A tryptophan on one of the target's helices is the landmark of this binding site, which also takes in an oily patch of isoleucines and phenylalanines and several charged side chains. The target is a 4'-phosphopantetheinyl transferase superfamily protein from Lysinibacillus mangiferihumi, and the binder is a nanobody, numbered sequentially along its chain. Every structure and binding effect here is predicted, not measured.

The target sequence: MKTDKNLHFNISHSGAWVVCVTHDNEIGIDIEEVKLIDLEIAKFVFSKREFQDLMNTKALRRPECFYELWTLKESFVKAIGKGLSFPFDSFSMKLDSAGWRPITENNEIYYFRQYDIDISYRMAVCTKNNNFCEEVKFLTEESLSNLMLSVYQN

The starting nanobody, our first parent sequence: QVQLQESGGGLVQPGGSLTLSCAASGYTDVDHIFGWFRQAPGKENEGVAAIKSGGDSTTYADSVKGRFTISRDNAKDTVYLRMNSLKPEDTAIYYCASILYGREEGKLDIYWGQGTQVTVSS

Predicted starting complex, target first:
Amino acid sequence: MKTDKNLHFNISHSGAWVVCVTHDNEIGIDIEEVKLIDLEIAKFVFSKREFQDLMNTKALRRPECFYELWTLKESFVKAIGKGLSFPFDSFSMKLDSAGWRPITENNEIYYFRQYDIDISYRMAVCTKNNNFCEEVKFLTEESLSNLMLSVYQN
Amino acid sequence: QVQLQESGGGLVQPGGSLTLSCAASGYTDVDHIFGWFRQAPGKENEGVAAIKSGGDSTTYADSVKGRFTISRDNAKDTVYLRMNSLKPEDTAIYYCASILYGREEGKLDIYWGQGTQVTVSS
């Protein structure tokens, strides 16, 4: 039986969504609303390879691809506990037959799962275990408020 | 909320130099990327140079590498772009941008200045 000291969680919000994940190991989540963005921003936030790949994508799909990549990288950085101190342009995300993986110096293995909860959003989860929930559990504002009050009073 | 104000633009002859300034307010001195972008008439925006607020890592577009230098003064919350060996092709409105995201939320927020005109004319 695991104790509360081993419970990890992560929260993200964007637009109409607040999402949360929990796990026995380190876990990261990110959700972003797909918006028009000046893609020259990607020149400075992503690796050179990632920027080139983005610019080789069909122009109409580039905003979606930008936020797909952003959520993958952010979920990873949140899972390893580095936040903004781990630069996005210092590593690349690569997709192969085994899924998404970060190309970093230490070669630790991380797993990613993307969930399609809203066509206008991109969402990614990163953890060290390849055991993701198949379904997303949706909660109402009332359910969240009741949970928060219980935790505070304890 | 981040506010950015550019200054230092003007008219200069080819081969000349200018230094642009971007005064930033409304942010903490952590985990930002400051960038200079330019837009020539009828052209798409181009990222020119960037510097990270937490480290001293810099990035330059190939078109300006070796001629432009980005730097920052954290005490004054100001980012500079020193432009040397200016060419007519450098004529554009130059914009400062702050790219930031919260540590806990990871949200991407992009703030733009109003722009300053640089004209390189022979």
């Amino acid at each position: 039986m695991k104790t509360d000291k081993n419970l990890h969680f992560n929260i993200s919000h964007s637009g109409a969504w607040v999402v949360c994940v929990t796990h026995d190991n380190e876990i990261g989540i990110d959700i972003e609303e797909v918006k028009l963005i000046d893609l020259e921003i990607a020149k400075f936030v992503f690796s050179k390879r990632e920027f080139q790949d983005l610019m080789n994508t069909k122009a109409l799909r580039r905003p979606e691809c930008f936020y797909e990549l952003w959520t993958l990288k952010e979920s990873f950085v949140k899972a390893i506990g580095k936040g903004l101190s781990f630069p996005f342009d210092s590593f690349s995300m690569k997709l192969d037959s085994a899924g998404w993986r970060p190309i970093t110096e230490n070669n630790e293995i991380y797993y990613f799962r993307q969930y399609d909860i809203d066509i206008s959003y991109r969402m990614a989860v990163c953890t060290k275990n390849n055991n993701f929930c198949e379904e997303v559990k949706f909660l109402t504002e009332e359910s969240l408020s009741n949970l928060m009050l219980s935790v505070y009073q304890n | 909320q981040v506010q950015l104000q550019e200054s230092g633009g003007g008219l200069v002859q080819p081969g000349g130099s200018l230094t642009l300034s971007c005064a930033a307010s409304g942010y903490t001195d952590v985990d930002h990327i400051f960038g200079w972008f330019r837009q020539a008439p009828g052209k798409e925006n181009e990222g020119v140079a960037a510097i990270k607020s937490g480290g001293d890592s810099t990035t330059y577009a190939d078109s300006v590498k070796g001629r432009f230098t980005i730097s920052r003064d954290n005490a004054k919350d100001t980012v500079y772009l020193r432009m040397n060996s200016l060419k007519p092709e450098d004529t554009a409105i130059y914009y400062c941008a702050s790219i930031l995201y919260g540590r806990e939320e990871g949200k991407l927020d992009i703030y733009w200045g109003q722009g300053t005109q640089v004209t390189v004319s022979s």

What happens to affinity with leucine in place of the binder's Lys52 and alanine in place of Gly55? In CDR2, Lys52 forms a salt bridge with the target's Asp89, while Gly55 has no steady partner. Predicted affinity falls sharply, and the parent stays. No reliable pose emerges, so contacts cannot explain the drop.

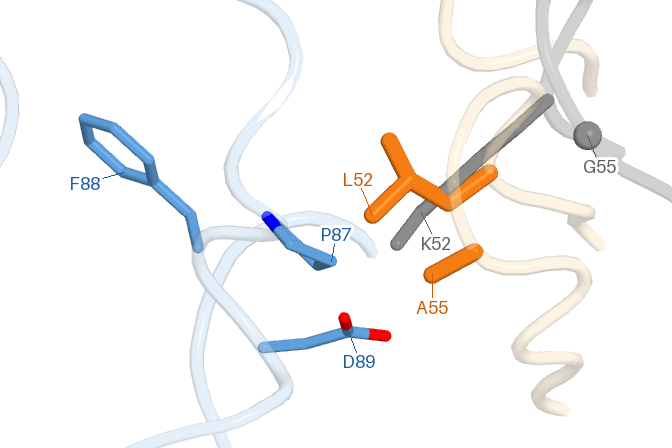
Leucine in place of Lys52 and alanine in place of Gly55 near the target's Pro87, Phe88 and Asp89, with old side chains gray, new ones orange and target residues blue. Here and below, any dashes link polar atoms that lie close in one sampled model; the text follows the consensus of the predictions, so the two can differ.

Does the binder become less sticky with arginine in place of Gly54 and alanine in place of Gly55? Neither CDR2 glycine holds the target steadily. No, it is predicted to be about equally sticky, and the parent stays. Arg54 only grazes the target's Leu84 and Ala55 finds no partner, suggesting that both lie outside the working interface.

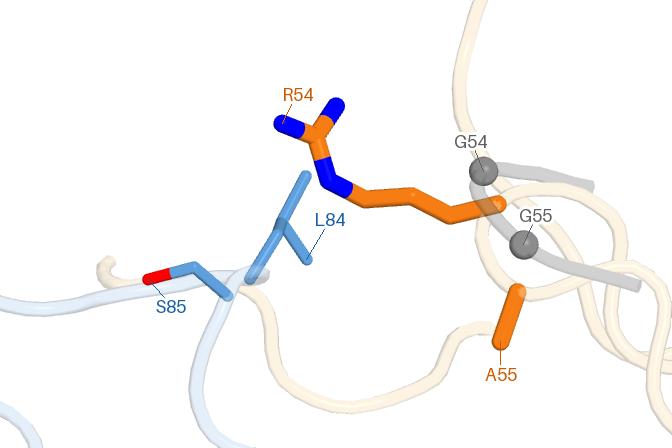
Arginine in place of Gly54 and alanine in place of Gly55, near the target's Leu84 and Ser85.

Is it worth putting phenylalanine in place of Gly106 and isoleucine in place of Leu108? In CDR3, the Gly106 backbone hydrogen-bonds to the target's Trp70, and Leu108 rests against the target's Phe66 and Trp70. Probably not: a large loss of binding is predicted, so neither is kept. Ile108 retains both neighbors, but Phe106 loses the hydrogen bond. The loop may need tiny, flexible glycine to approach Trp70.

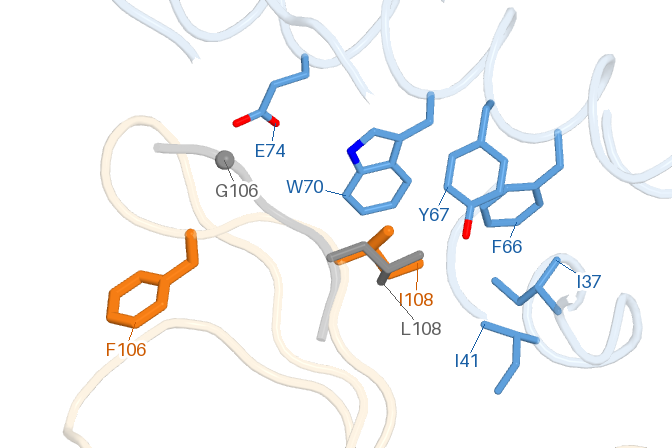
Phenylalanine in place of Gly106 and isoleucine in place of Leu108, near the target's Phe66 and Trp70.

Do tyrosine in place of Lys52 and valine in place of Gly106 make a better binder? These replace the partners of the target's Asp89 and Trp70. No, the prediction is far poorer, and the parent stays. Tyr52 meets the target's Pro87 and hydrogen-bonds to its Asp89 and Phe44 backbone, but Val106 lets go of Trp70. That repeated loss makes position 106 the likelier culprit.

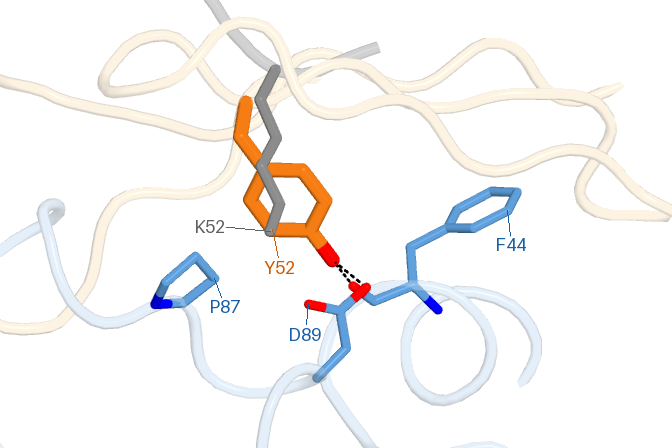
Tyrosine in place of Lys52, with the target's Phe44, Pro87 and Asp89.

What do leucine in place of Ala50 and leucine in place of Lys107 do to the interaction? Ala50 in CDR2 touches the target's Phe44, and Lys107 in CDR3 hydrogen-bonds to the target's His13 backbone. They loosen it greatly in the prediction and are dropped. Crowding at Phe44 is conceivable, but without a trustworthy pose the cause stays open.

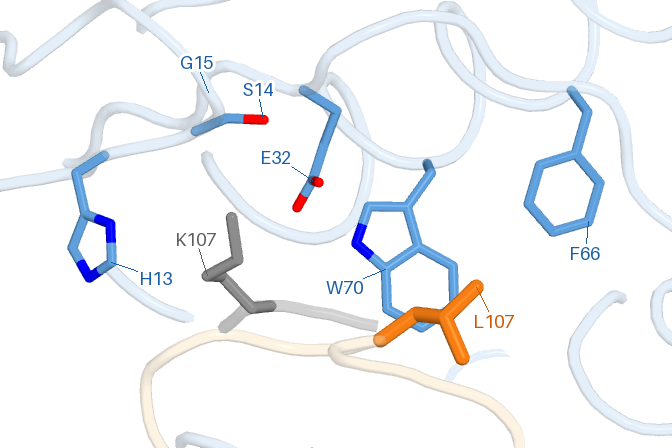
Leucine in place of Lys107, overlaid on the parent's pose near the target's His13, Glu32 and Trp70.

How does affinity respond to alanine in place of Gly55 and arginine in place of Tyr101? Gly55 has no steady partner, and Tyr101 in CDR3 leans on the target's Trp70. Predicted affinity rises, and this candidate becomes the parent sequence. Arg101 keeps Trp70 and reaches further into the target, touching Leu84 and Phe88, forming a salt bridge with Glu74 and hydrogen-bonding to the backbone of Gly83, Leu84 and Phe86. The binder's Lys107 loses its hydrogen bond, and Ala55 remains idle. Arginine probably drives the gain, since its long stem and charged tip suit an aromatic pocket containing an acid.

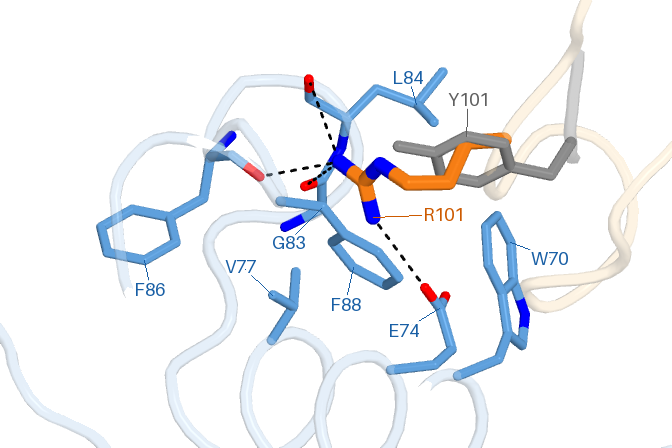
Arginine in place of Tyr101, among the target's Trp70, Glu74, Leu84, Phe86 and Phe88.

Is the binder less sticky with leucine in place of Ile33 and phenylalanine in place of Ile99? Ile33 in CDR1 contacts the target's Phe44 and Val45, and Ile99 in CDR3 its Ile41. Yes, it is predicted to be much less sticky, so the parent stays. Leu33 loses Val45, while Phe99 touches both Ile41 and Val45. The chemistry is still oily, so the trouble is probably shape.

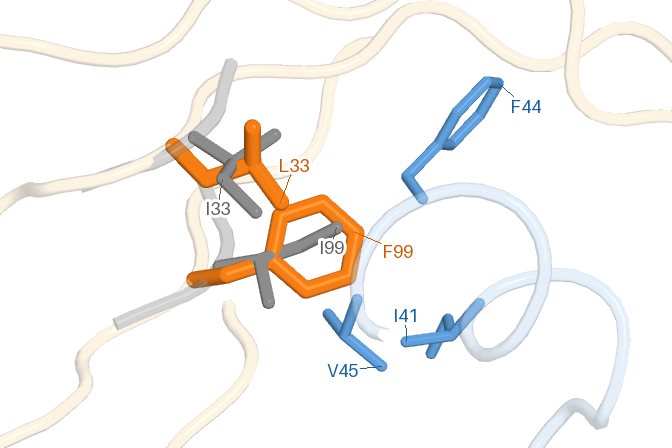
Leucine in place of Ile33 and phenylalanine in place of Ile99, by the target's Ile41, Phe44 and Val45.

Would leucine in place of Ile33 pay off alongside leucine in place of Ile110? Ile33 covers the target's Phe44 and Val45, and Ile110 in CDR3 its Ile37 and Ile41. Probably not: binding is predicted to fall, and the pair is set aside. Leu110 keeps both partners, but Leu33 again misses Val45. Isoleucine's branching may simply fit this helix better.

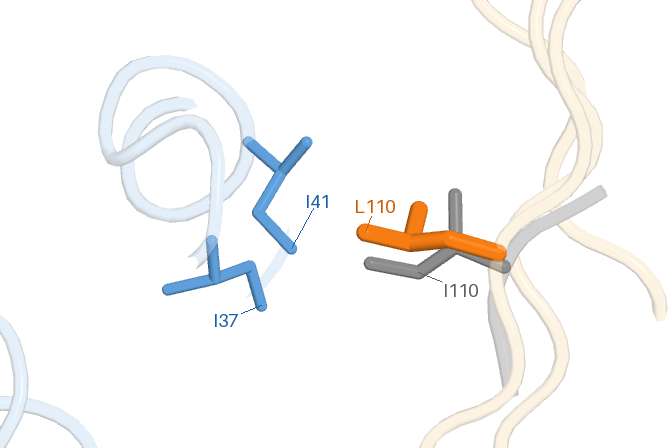
Leucine in place of Ile110, against the target's Ile37 and Ile41.

Is a version with isoleucine in place of Asp31 and tyrosine in place of Glu105 better than its parent? Asp31 in CDR1 touches the target's Leu84, and Glu105 in CDR3 has a backbone hydrogen bond to the target's Lys78. No, it is predicted to bind more weakly and is not kept. Ile31 has no steady contact, and Tyr105 merely brushes the target's Glu74 and Lys78. Either lost contact could be responsible.

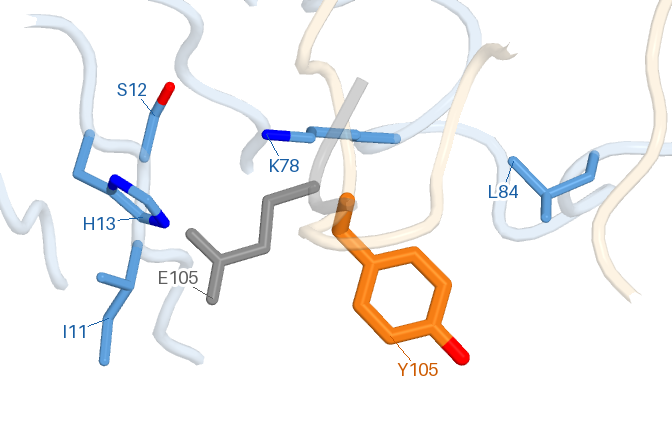
Tyrosine in place of Glu105, near the target's His13, Lys78 and Leu84.

What becomes of the interaction with arginine in place of Gly54 and asparagine in place of Lys107? Gly54 is unengaged, and Lys107 now only skims the target's His13, Ser14, Glu32 and Trp70. It holds in the prediction, and so does the parent. Arg54 finds no partner, while Asn107 meets Glu32 and hydrogen-bonds to the His13 backbone, perhaps doing little that water could not.

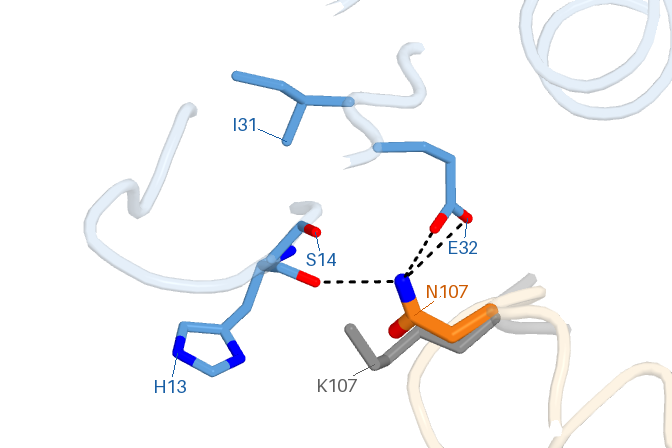
Asparagine in place of Lys107, beside the target's His13, Ser14 and Glu32.

Where does affinity go with valine in place of Ile99 and serine in place of Ile110? Both isoleucines press on the target's Ile41, and Ile110 also on its Ile37. Predicted affinity falls steeply, leaving the parent in place. There is no dependable pose to inspect, but smaller side chains, one of them polar, would plausibly leave this oily patch poorly covered.

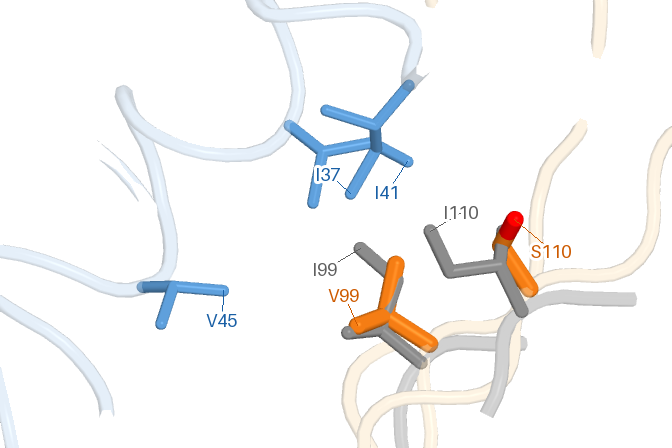
Valine in place of Ile99 and serine in place of Ile110, near the target's Ile37, Ile41 and Val45.

Do glutamate in place of Arg103 and asparagine in place of Lys107 make the binder less sticky? In CDR3, Arg103 has no steady partner and Lys107 only glancing ones. No, predicted stickiness is about the same, and the parent stays. Glu103 grazes the target's Leu84, and Asn107 hydrogen-bonds to the target's Glu32 and His13 backbone, while the binder's Arg101 loses its bond to the target's Gly83. Neither positive charge seems essential.

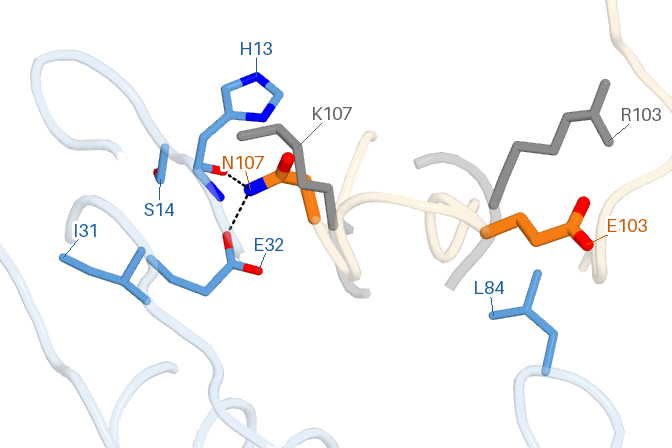
Glutamate in place of Arg103 and asparagine in place of Lys107, near the target's His13, Glu32 and Leu84.

Are leucine in place of Lys52 and threonine in place of Glu105 worth having? Lys52 pairs with the target's Asp89, and the Glu105 backbone bonds to the target's Lys78. Probably, yes: a gain in binding is predicted, and this becomes the parent sequence. Thr105 preserves the backbone bond, and Leu52 trades the salt bridge for contact with the target's Pro87. The binder's Asp31 and Ile33 settle against the target's Phe86, with Ile33 also reaching Pro87 but leaving Val45, and Arg101 gives up two backbone bonds. Better nonpolar packing on this target loop may explain the gain. Yet Leu52 also appeared in the first candidate, so its value probably depends on the surrounding sequence.

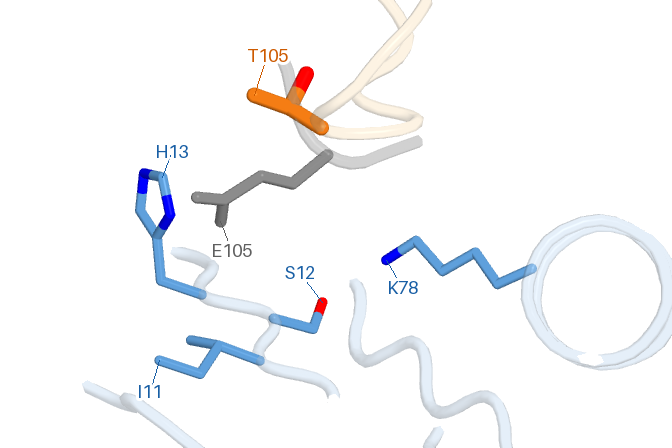
Threonine in place of Glu105, near the target's His13 and Lys78.

Do tyrosine in place of Glu104 and glutamate in place of Asp109 give a better binder? In CDR3, Glu104 just brushes the target's Lys78, and Asp109 has no steady partner. No, it is predicted to be far poorer and is dropped. The new residues engage no more than the old, while the binder's Ile33 loses the target's Pro87 and Ile99 loses the target's Phe44. Direct contacts explain little, so a change in loop shape may be at work.

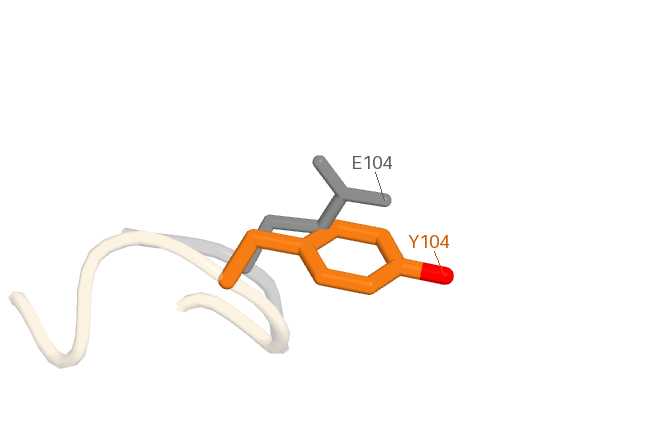
Tyrosine in place of Glu104, with no target residue close enough to draw.

How does the interaction fare with arginine in place of Gly54 and phenylalanine in place of Ile99? Gly54 has been a bystander, while Ile99 sits against the target's Ile41 and Phe44. It loosens greatly in the prediction, with no credible pose, and the parent stays. Arg54 was tolerated in two earlier pairs, so suspicion falls on the bulk of Phe99.

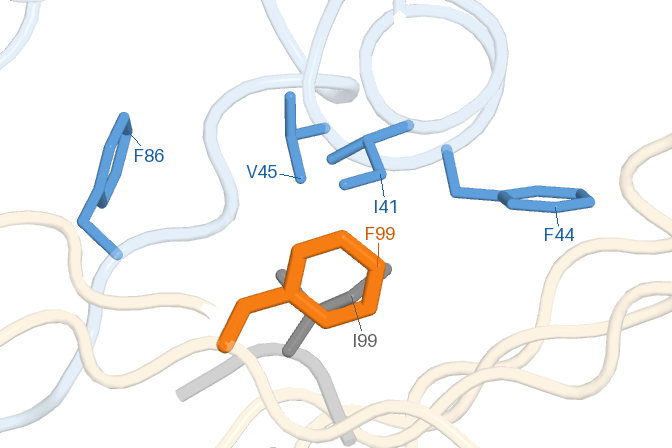
Phenylalanine in place of Ile99, near the target's Ile41, Phe44, Val45 and Phe86.

The best design therefore carries four substitutions, Leu52, Ala55, Arg101 and Thr105. It has a confidently modelled interface and is predicted to bind far better than the starting nanobody.

Its sequence: QVQLQESGGGLVQPGGSLTLSCAASGYTDVDHIFGWFRQAPGKENEGVAAILSGADSTTYADSVKGRFTISRDNAKDTVYLRMNSLKPEDTAIYYCASILRGRETGKLDIYWGQGTQVTVSS

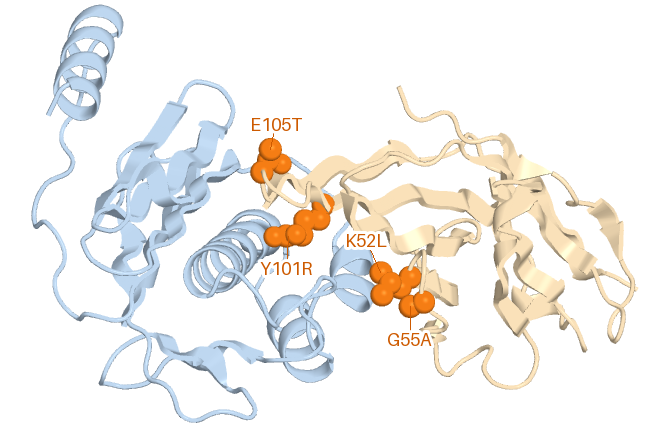
The final complex, with the target pale blue, the binder pale orange and side chains that differ from the start as orange spheres.

The predictions favor close-fitting nonpolar cover for the target's Ile37, Ile41 and Phe44, supplied by the binder's Ile33, Ile99 and Ile110 along with framework Phe37 and Trp112. Framework Asn45 and Gly47 add hydrogen bonds nearby. Around the target's Trp70, they favor arginine at binder position 101 to reach the target's Glu74, glycine at 106 for the backbone bond, and leucine at 108 for packing. Leucine at 52 suits the target's Pro87 in the final context, and threonine at 105 keeps the hold on the target's Lys78.

Because substitutions came in pairs, individual credit remains an inference. Still, the predictions argue against replacing Gly106, resizing Ile99, reshaping the neighboring isoleucines or assuming that CDR3 residues with little contact are free to change. Extra polar contacts from position 107 bring no predicted gain.